Editing a minibinder for a Desulfotalea peptidase domain

The surface our binder covers is a patchwork of strands, loops and a short stretch of helix, with oily side chains lying among polar and charged ones. It belongs to a peptidase A2 domain-containing protein from Desulfotalea psychrophila.

The target's sequence is: MKMRFLSLFVLLFFLAVPGANGKNIGSSVNRAKKNITKITIINNQILIPVTLRHRGRSKRVYMVLDTGSSHTTIPYRYLKGMRANYGPKVVATVANGSKCYGRSVELDMLRVSTEHEYNFTVSTYPQSGSQNRGLLGVDFLKKHPFKIDFENKYIVWM

The starting minibinder, 66 residues long, is: MSLLALLLSAGFTEVEFKFNGNYLYLKLTNKSSSYFFRLRFFPSSDKSKVFLRLAFFRGPRIVKDD

Predicted starting complex, target first:
């Protein structure tokens, strides 16, 4: 399928066409709010701190912000020590077309700064390497509009 | 390469994201200008079927489908 080429062309089109832009003067002057999340950008990935709670136990982890994933996923290790209560089996197709098998789990809470979801279902998969950090996907992001400041490396939740 | 990685590599300093239905609304900012875009996408389990539709902000515009 040619969608990956289309996404690249869309970005190049942004750069090549000046666009019908409006003037943008004086926005975002006051940001002394608790709705700011500091992020880390490594290897063109955005890492964001997330608090997970399951069966009364909490853990703060870093996850990859992924607007290309429809579903939020975590590695099994994020639930270690929480006596996880796993739900139905799930399957996902990864980028190379192969399948990955895991379990559904309902978290008590998933929170990023001021933004939270209670009783939030994620998929968990076997850890395939020490760098698997999970994906914070569109199922969360669609309910929490946000702005990324790439220069100062933070997200403002709106 | 993800959309976020492409936007970062293109040199934008700020990106605002707002989802509504099957649309993603973007406000892209460099140092002095802002650009407004609407992308249409179809969520898919295999993620290979992302359909992007670009519309310029100045007025109603339909970018042709591929």
């Amino acid at each position: 399928m040619k969608m990956r080429f289309l996404s690249l062309f869309v970005l190049l089109f942004f750069l090549a066409v000046p666009g019908a832009n409006g003037k943008n003067i004086g926005s975002s002057v006051n940001r002394a709010k608790k709705n700011i999340t500091k992020i880390t950008i490594i290897n063109n990935q955005i890492l964001i701190p997330v608090t997970l709670r399951h069966r009364g136990r909490s853990k703060r982890v870093y996850m990859v912000l992924d607007t290309g994933s429809s579903h939020t996923t975590i590695p099994y290790r994020y639930l270690k020590g929480m006596r996880a209560n796993y739900g139905p089996k799930v399957v996902a197709t990864v980028a190379n077309g192969s399948k990955c098998y895991g379990r559904s789990v309902e978290l008590d809470m998933l929170r990023v700064s001021t933004e939270h979801e209670y009783n939030f279902t994620v998929s968990t998969y076997p850890q395939s390497g020490s760098q698997n950090r999970g994906l914070l996907g569109v199922d969360f992001l669609k309910k929490h509009p946000f702005k990324i400041d790439f220069e100062n490396k933070y997200i403002v939740w709106m | 390469m993800s959309l976020l990685a492409l936007l970062l590599s293109a040199g934008f300093t700020e990106v605002e994201f707002k989802f509504n239905g099957n649309y993603l609304y973007l406000k892209l900012t460099n140092k002095s200008s802002s650009y407004f875009f609407r992308l249409r996408f179809f969520p898919s389990s295999d993620k290979s079927k992302v359909f992007l539709r670009l519309a310029f902000f100045r007025g109603p515009r339909i970018v042709k489908d591929d």

Every structure and outcome here comes from a computer prediction of the interface, and none is measured. Each step edits the best binder so far, called the incumbent. Target residues are always marked as such, and all others belong to the binder.

We begin with V15A, in the first strand. The starting design cannot be placed reliably on the target, so the valine has no contacts to describe. Is trimming it bad news for predicted binding? No, it's very good news, and this variant becomes the incumbent. A15 forms a backbone-to-backbone hydrogen bond with target I148 and rests against target F150. A small side chain probably lets the binder's strand come close enough to pair with the target's.

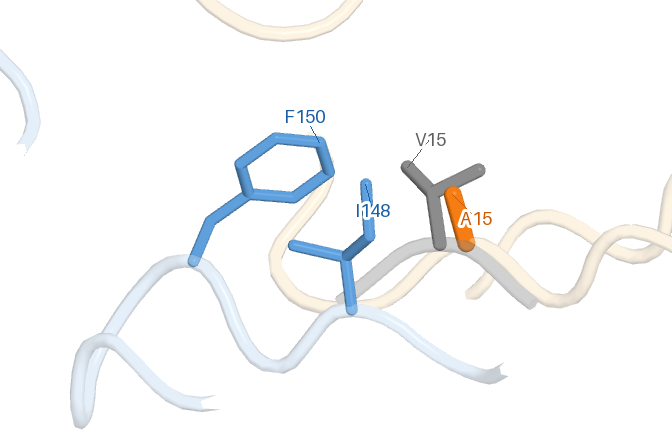
V15A beside target I148 and F150, with the old side chain gray, the new one orange and target residues blue. Dashes in these pictures mark polar contacts in a single prediction; the description keeps to bonds found in a majority of the models.

F56, in the fourth strand, leans on target F13. How does F56L fare against the incumbent? About equally in the prediction, so it is not kept. The binder shifts and the leucine finds no lasting partner, which suggests that the aromatic contact is dispensable.

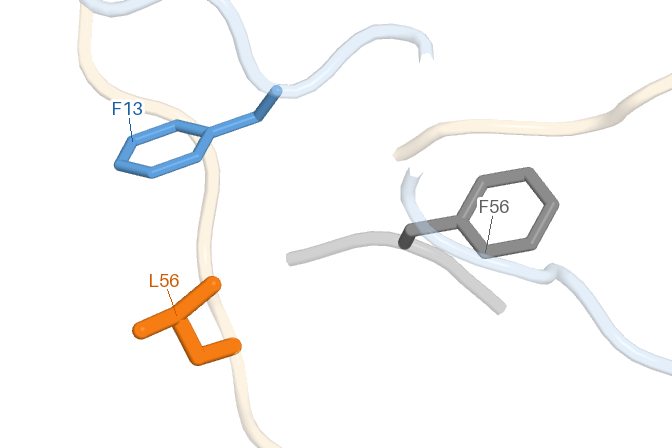
F56L near target F13, with the old binder laid onto the new pose.

G11 is a loop residue with no consistent target contact. Does G11K push predicted affinity up or down? Neither, it seems, and glycine stays. The lysine also goes unpartnered. In a shifted pose, F19 reaches target T67 while V50 leaves target S70.

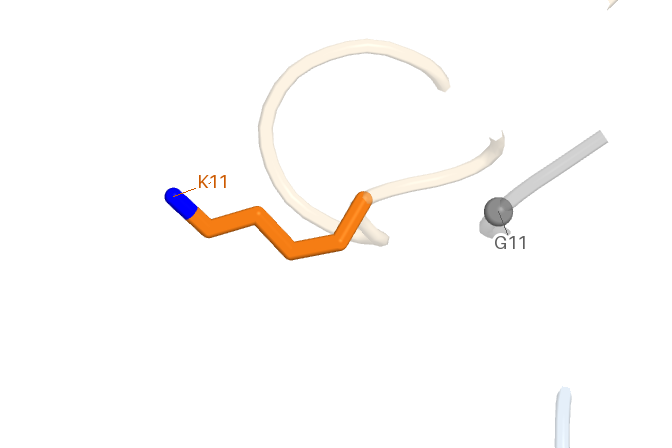
G11K, with no target residue close enough to draw.

The next step combines A15E, D46A and D66E. A15 meets target I148 and F150, loop residue D46 touches target A92 and hydrogen-bonds to the backbone of target T93, and the binder's terminal D66 has no regular partner. Is this trio bad news for modelled binding? Yes, very bad, and it is discarded. The binder no longer has a dependable placement. A long, charged glutamate may disrupt the strand pairing, though losing the D46 side chain could also matter.

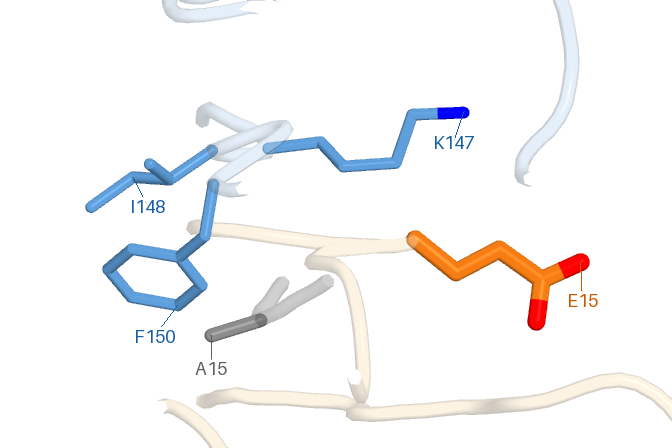
A15E near target K147, I148 and F150, with the variant laid onto the earlier design's pose.

Now come V50N, F51R and A55V. Loop residue V50 lies against target S70, while F51 and A55, in the fourth strand, make no persistent contact. How does this variant compare? It is predicted to fare better, and all three edits join the incumbent.

With the binder repositioned, N50 hydrogen-bonds to target S69, S70 and H71. R51 makes a salt bridge with target D66 and a hydrogen bond to the backbone of target G68, and V55 touches target M3. Polar side chains plausibly suit this polar target loop, but no single edit can take the credit.

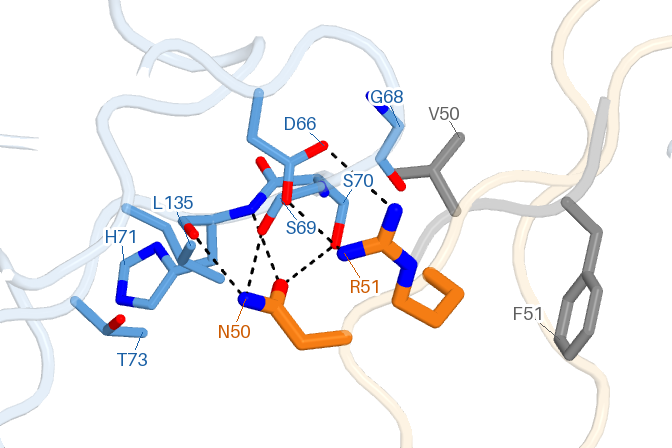
V50N and F51R near target D66, G68, S69, S70 and H71, with the old binder laid onto the new pose.

E14, in the first strand, lies along target K147 and forms a salt bridge with it. Which way does E14L move the expected affinity? Sharply down, so glutamate stays. The variant cannot be placed with confidence. Leucine has no charge to offer the lysine, and that pairing probably helps hold the strand in register.

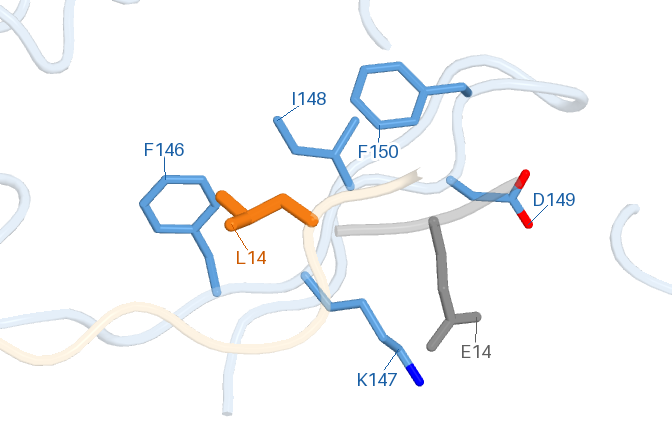
E14L beside target F146 through F150, with the variant laid onto the earlier design's pose.

K47 sits in a loop without a settled target partner. Is K47A bad news for predicted binding? No, neither good nor bad, and the incumbent stands. Alanine is just as unengaged, so this charge seems to contribute little.

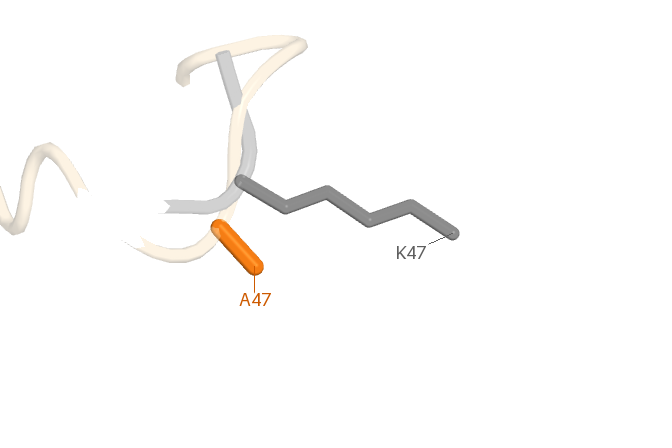
K47A, with no target residue within drawing range.

L3, in the first helix, only grazes target T67. How does L3Q fare? Far worse in the prediction, and it is dropped. Glutamine grazes the same residue, so the local contacts don't explain the loss. The pose does move, separating L8 from target N44 and L52 from target G68. Perhaps the leucine helps position the helix.

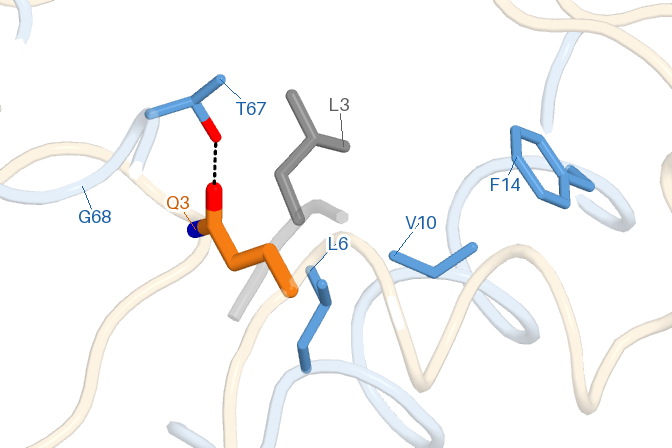
L3Q with target L6, V10, F14, T67 and G68.

Loop residue K31 brushes target N21 and G22. Does K31F raise or lower computed affinity? It lowers it, so lysine remains. The phenylalanine still brushes target N21, while a shift parts L7 from target F150 and K18 from target M158. Other contacts form, and the cause is unclear.

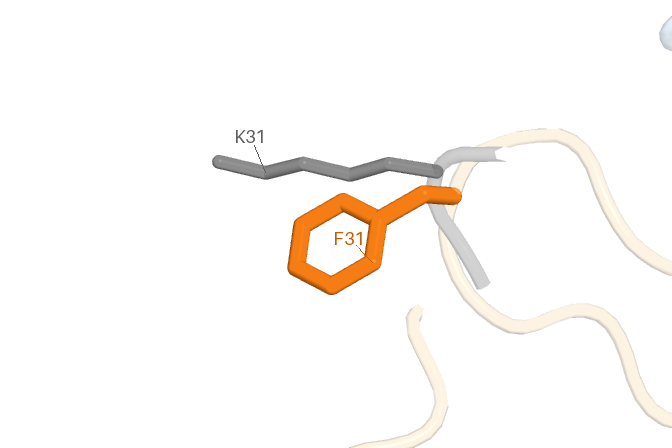
K31F, with the old binder laid onto the new pose and no target residue near enough to draw.

F37, in the third strand, rests on target F13. Does F37I spell trouble for modelled binding? No, it makes little difference and is not adopted. Isoleucine settles against target F14 instead, apparently trading one oily contact for a comparable one.

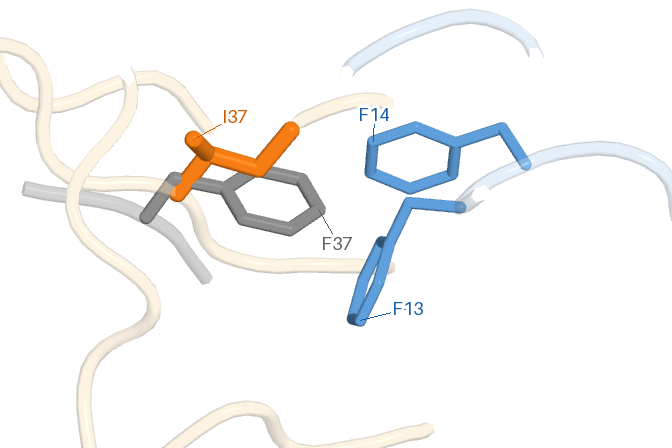
F37I beside target F13 and F14.

F19, in the first strand, nestles against V138, L141 and K142 of the target's helix. How does F19W compare with the incumbent? The prediction puts them about level, so phenylalanine stays. Tryptophan keeps those neighbours and adds target T67 and F146, but L7 loses target F150 and L52 loses target G68. The bigger ring's gains may be offset by the shift that accompanies it.

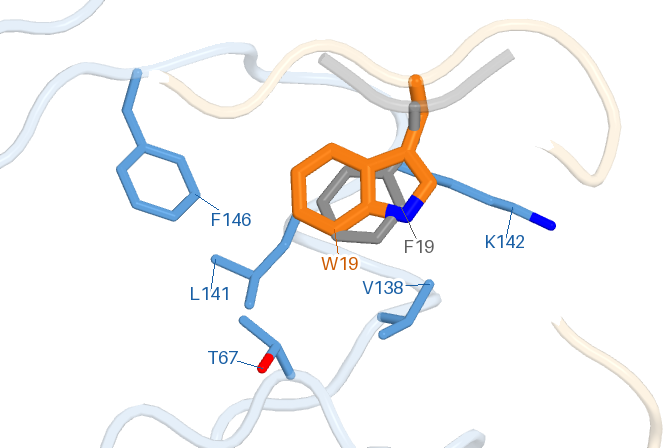
F19W among target T67, V138, L141, K142 and F146.

A15 bonds through its backbone to target I148 and touches target F150. Does A15T send predicted affinity up or down? A long way down, and alanine is retained. The backbone bond survives, but the pose changes and the contact with target F150 disappears. Threonine, like the original valine, branches right beside the backbone, which suggests that this spot has little room for bulk.

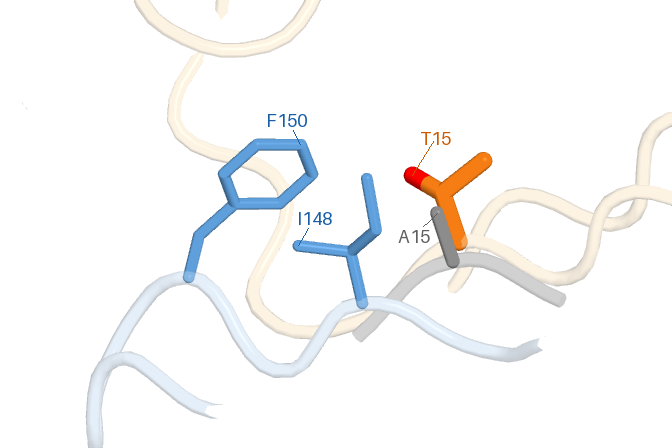
A15T beside target I148 and F150.

A5, in the first helix, just reaches target N44. Is A5I bad news for expected binding? Neither bad nor good, so the incumbent holds. Isoleucine sits more fully against target N44, but L8 loses that same partner and F17 comes away from target I148. It looks like an even exchange.

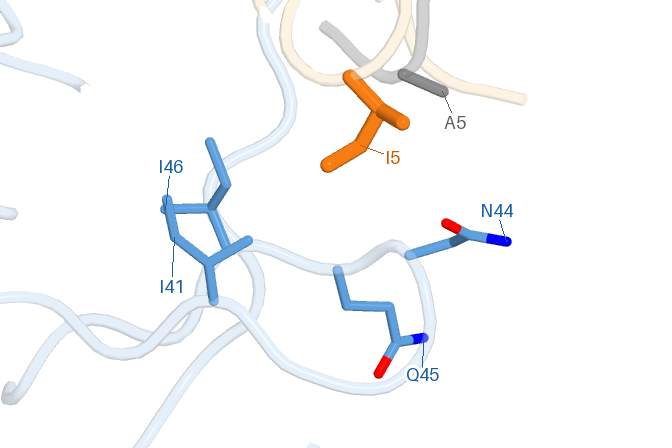
A5I with target I41, N44, Q45 and I46.

A5S puts a small polar group at that same light contact with target N44. How does it fare? About equally, by prediction, and it is passed over. Serine's touch is just as faint, so this position appears tolerant of different chemistries.

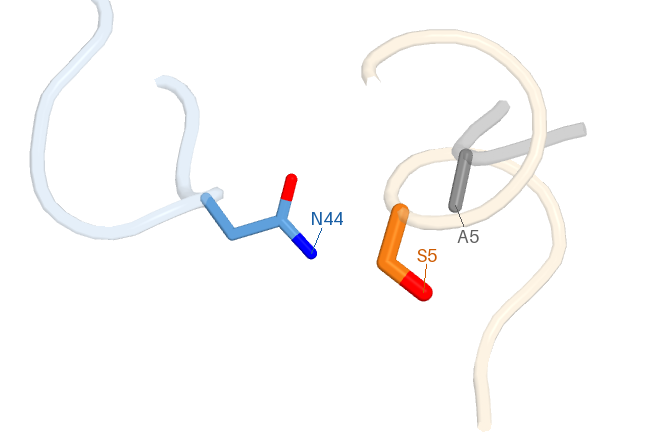
A5S beside target N44.

L8W, A10L and E14Y arrive together. In the first helix, L8 touches target I41, N44 and F150, and A10 touches target F14. On the first strand, E14 has its salt bridge to target K147. Does modelled affinity rise or fall? It falls steeply, and none of the edits is kept.

W8 meets target I41, F150 and E151, L10 meets target F9, and Y14 lies against target K147 without the charge pairing. Losing that salt bridge would fit the E14L result, though the bulkier helix residues may share the blame.

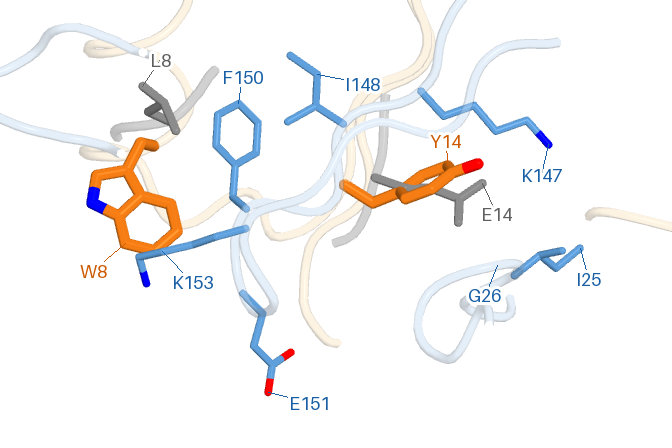
E14Y and L8W with target residues including K147, I148, F150 and E151.

Another step combines A5L, A10W and N50Y. A5 skims target N44, A10 rests on target F14, and N50 hydrogen-bonds along target S69 to H71. Is the combination bad news for predicted binding? No, it comes out about even, and the incumbent is unchanged.

L5 presses against target N44, while W10 has no stable partner. Y50 bonds to the backbone of target T67 and also touches target G68, S70 and V138. The asparagine's network thus seems replaceable, at least alongside these other edits.

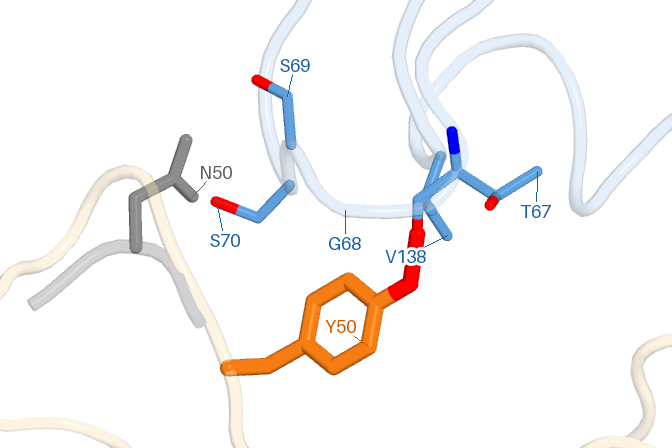
N50Y near target T67 through S70 and V138, with the old binder laid onto the new pose.

L54, in the fourth strand, makes no sustained contact with the target. How does L54Y fare? Better in the prediction, and it becomes the incumbent. Tyrosine lies against target T67 and hydrogen-bonds to its backbone. Its longer reach and hydroxyl group probably supply an attachment that leucine cannot, outweighing the loss of L7's contact with target F150.

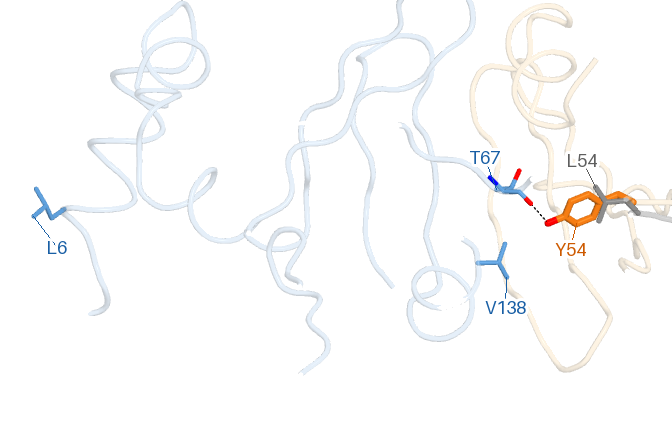
L54Y with target L6, T67 and V138.

F19K replaces the ring that sits against target V138, L141 and K142. Does it push expected affinity up or down? Far down, and it is rejected. Lysine only skims target K142, and as the pose moves, L4 loses target L65 and L8 loses target I41 and N44. The likely cost is giving up a hydrophobic anchor while bringing like charges together.

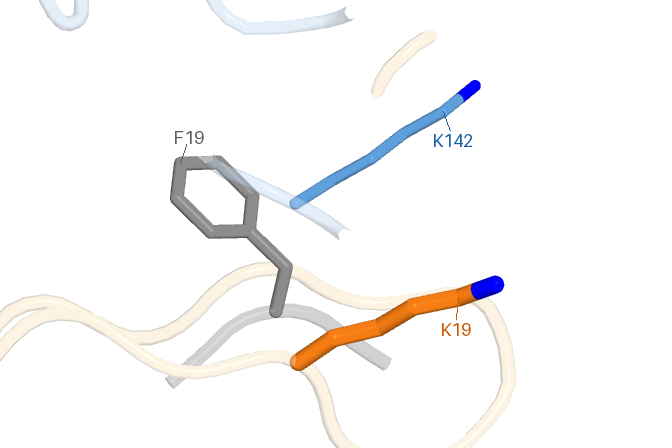
F19K near target K142, with the old binder laid onto the new pose.

The best design overall carries V15A, V50N, F51R, A55V and L54Y. Its interface is confidently modelled, and it is predicted to be far better than the start.

Its sequence is: MSLLALLLSAGFTEAEFKFNGNYLYLKLTNKSSSYFFRLRFFPSSDKSKNRLRYVFFRGPRIVKDD

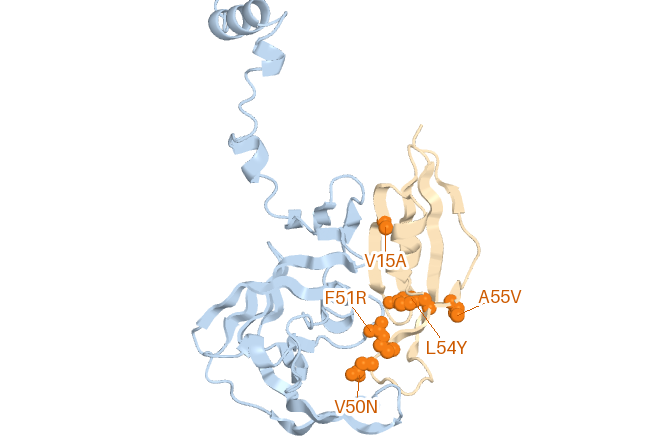
The final complex, with the target pale blue, the binder pale orange and side chains that differ from the start as orange spheres.

What does this target want? The predictions favor a binder strand that pairs with its backbone, with T13, A15 and F17 bonding to target F150, I148 and F146 respectively. Along that strand they prefer a small alanine at 15, a glutamate at 14 facing target K147, and an aromatic ring at 19 against the target's helix, where phenylalanine and tryptophan do about equally well.

At the target loop from D66 to H71, they favor hydrogen-bonding partners. Tyrosine at 54 helps as a single edit, asparagine at 50 and arginine at 51 belong to a favorable group of edits, and L52 contributes a backbone bond to target G68. The binder's helix completes the interface, with L4 against target L65 and T67, and L8 against target I41, N44 and F150.

The predictions argue against valine or threonine at 15, losing the negative charge at 14, and lysine at 19. They also disfavor glutamine at 3 and phenylalanine at 31, so a residue that hardly touches the target is not automatically free to change.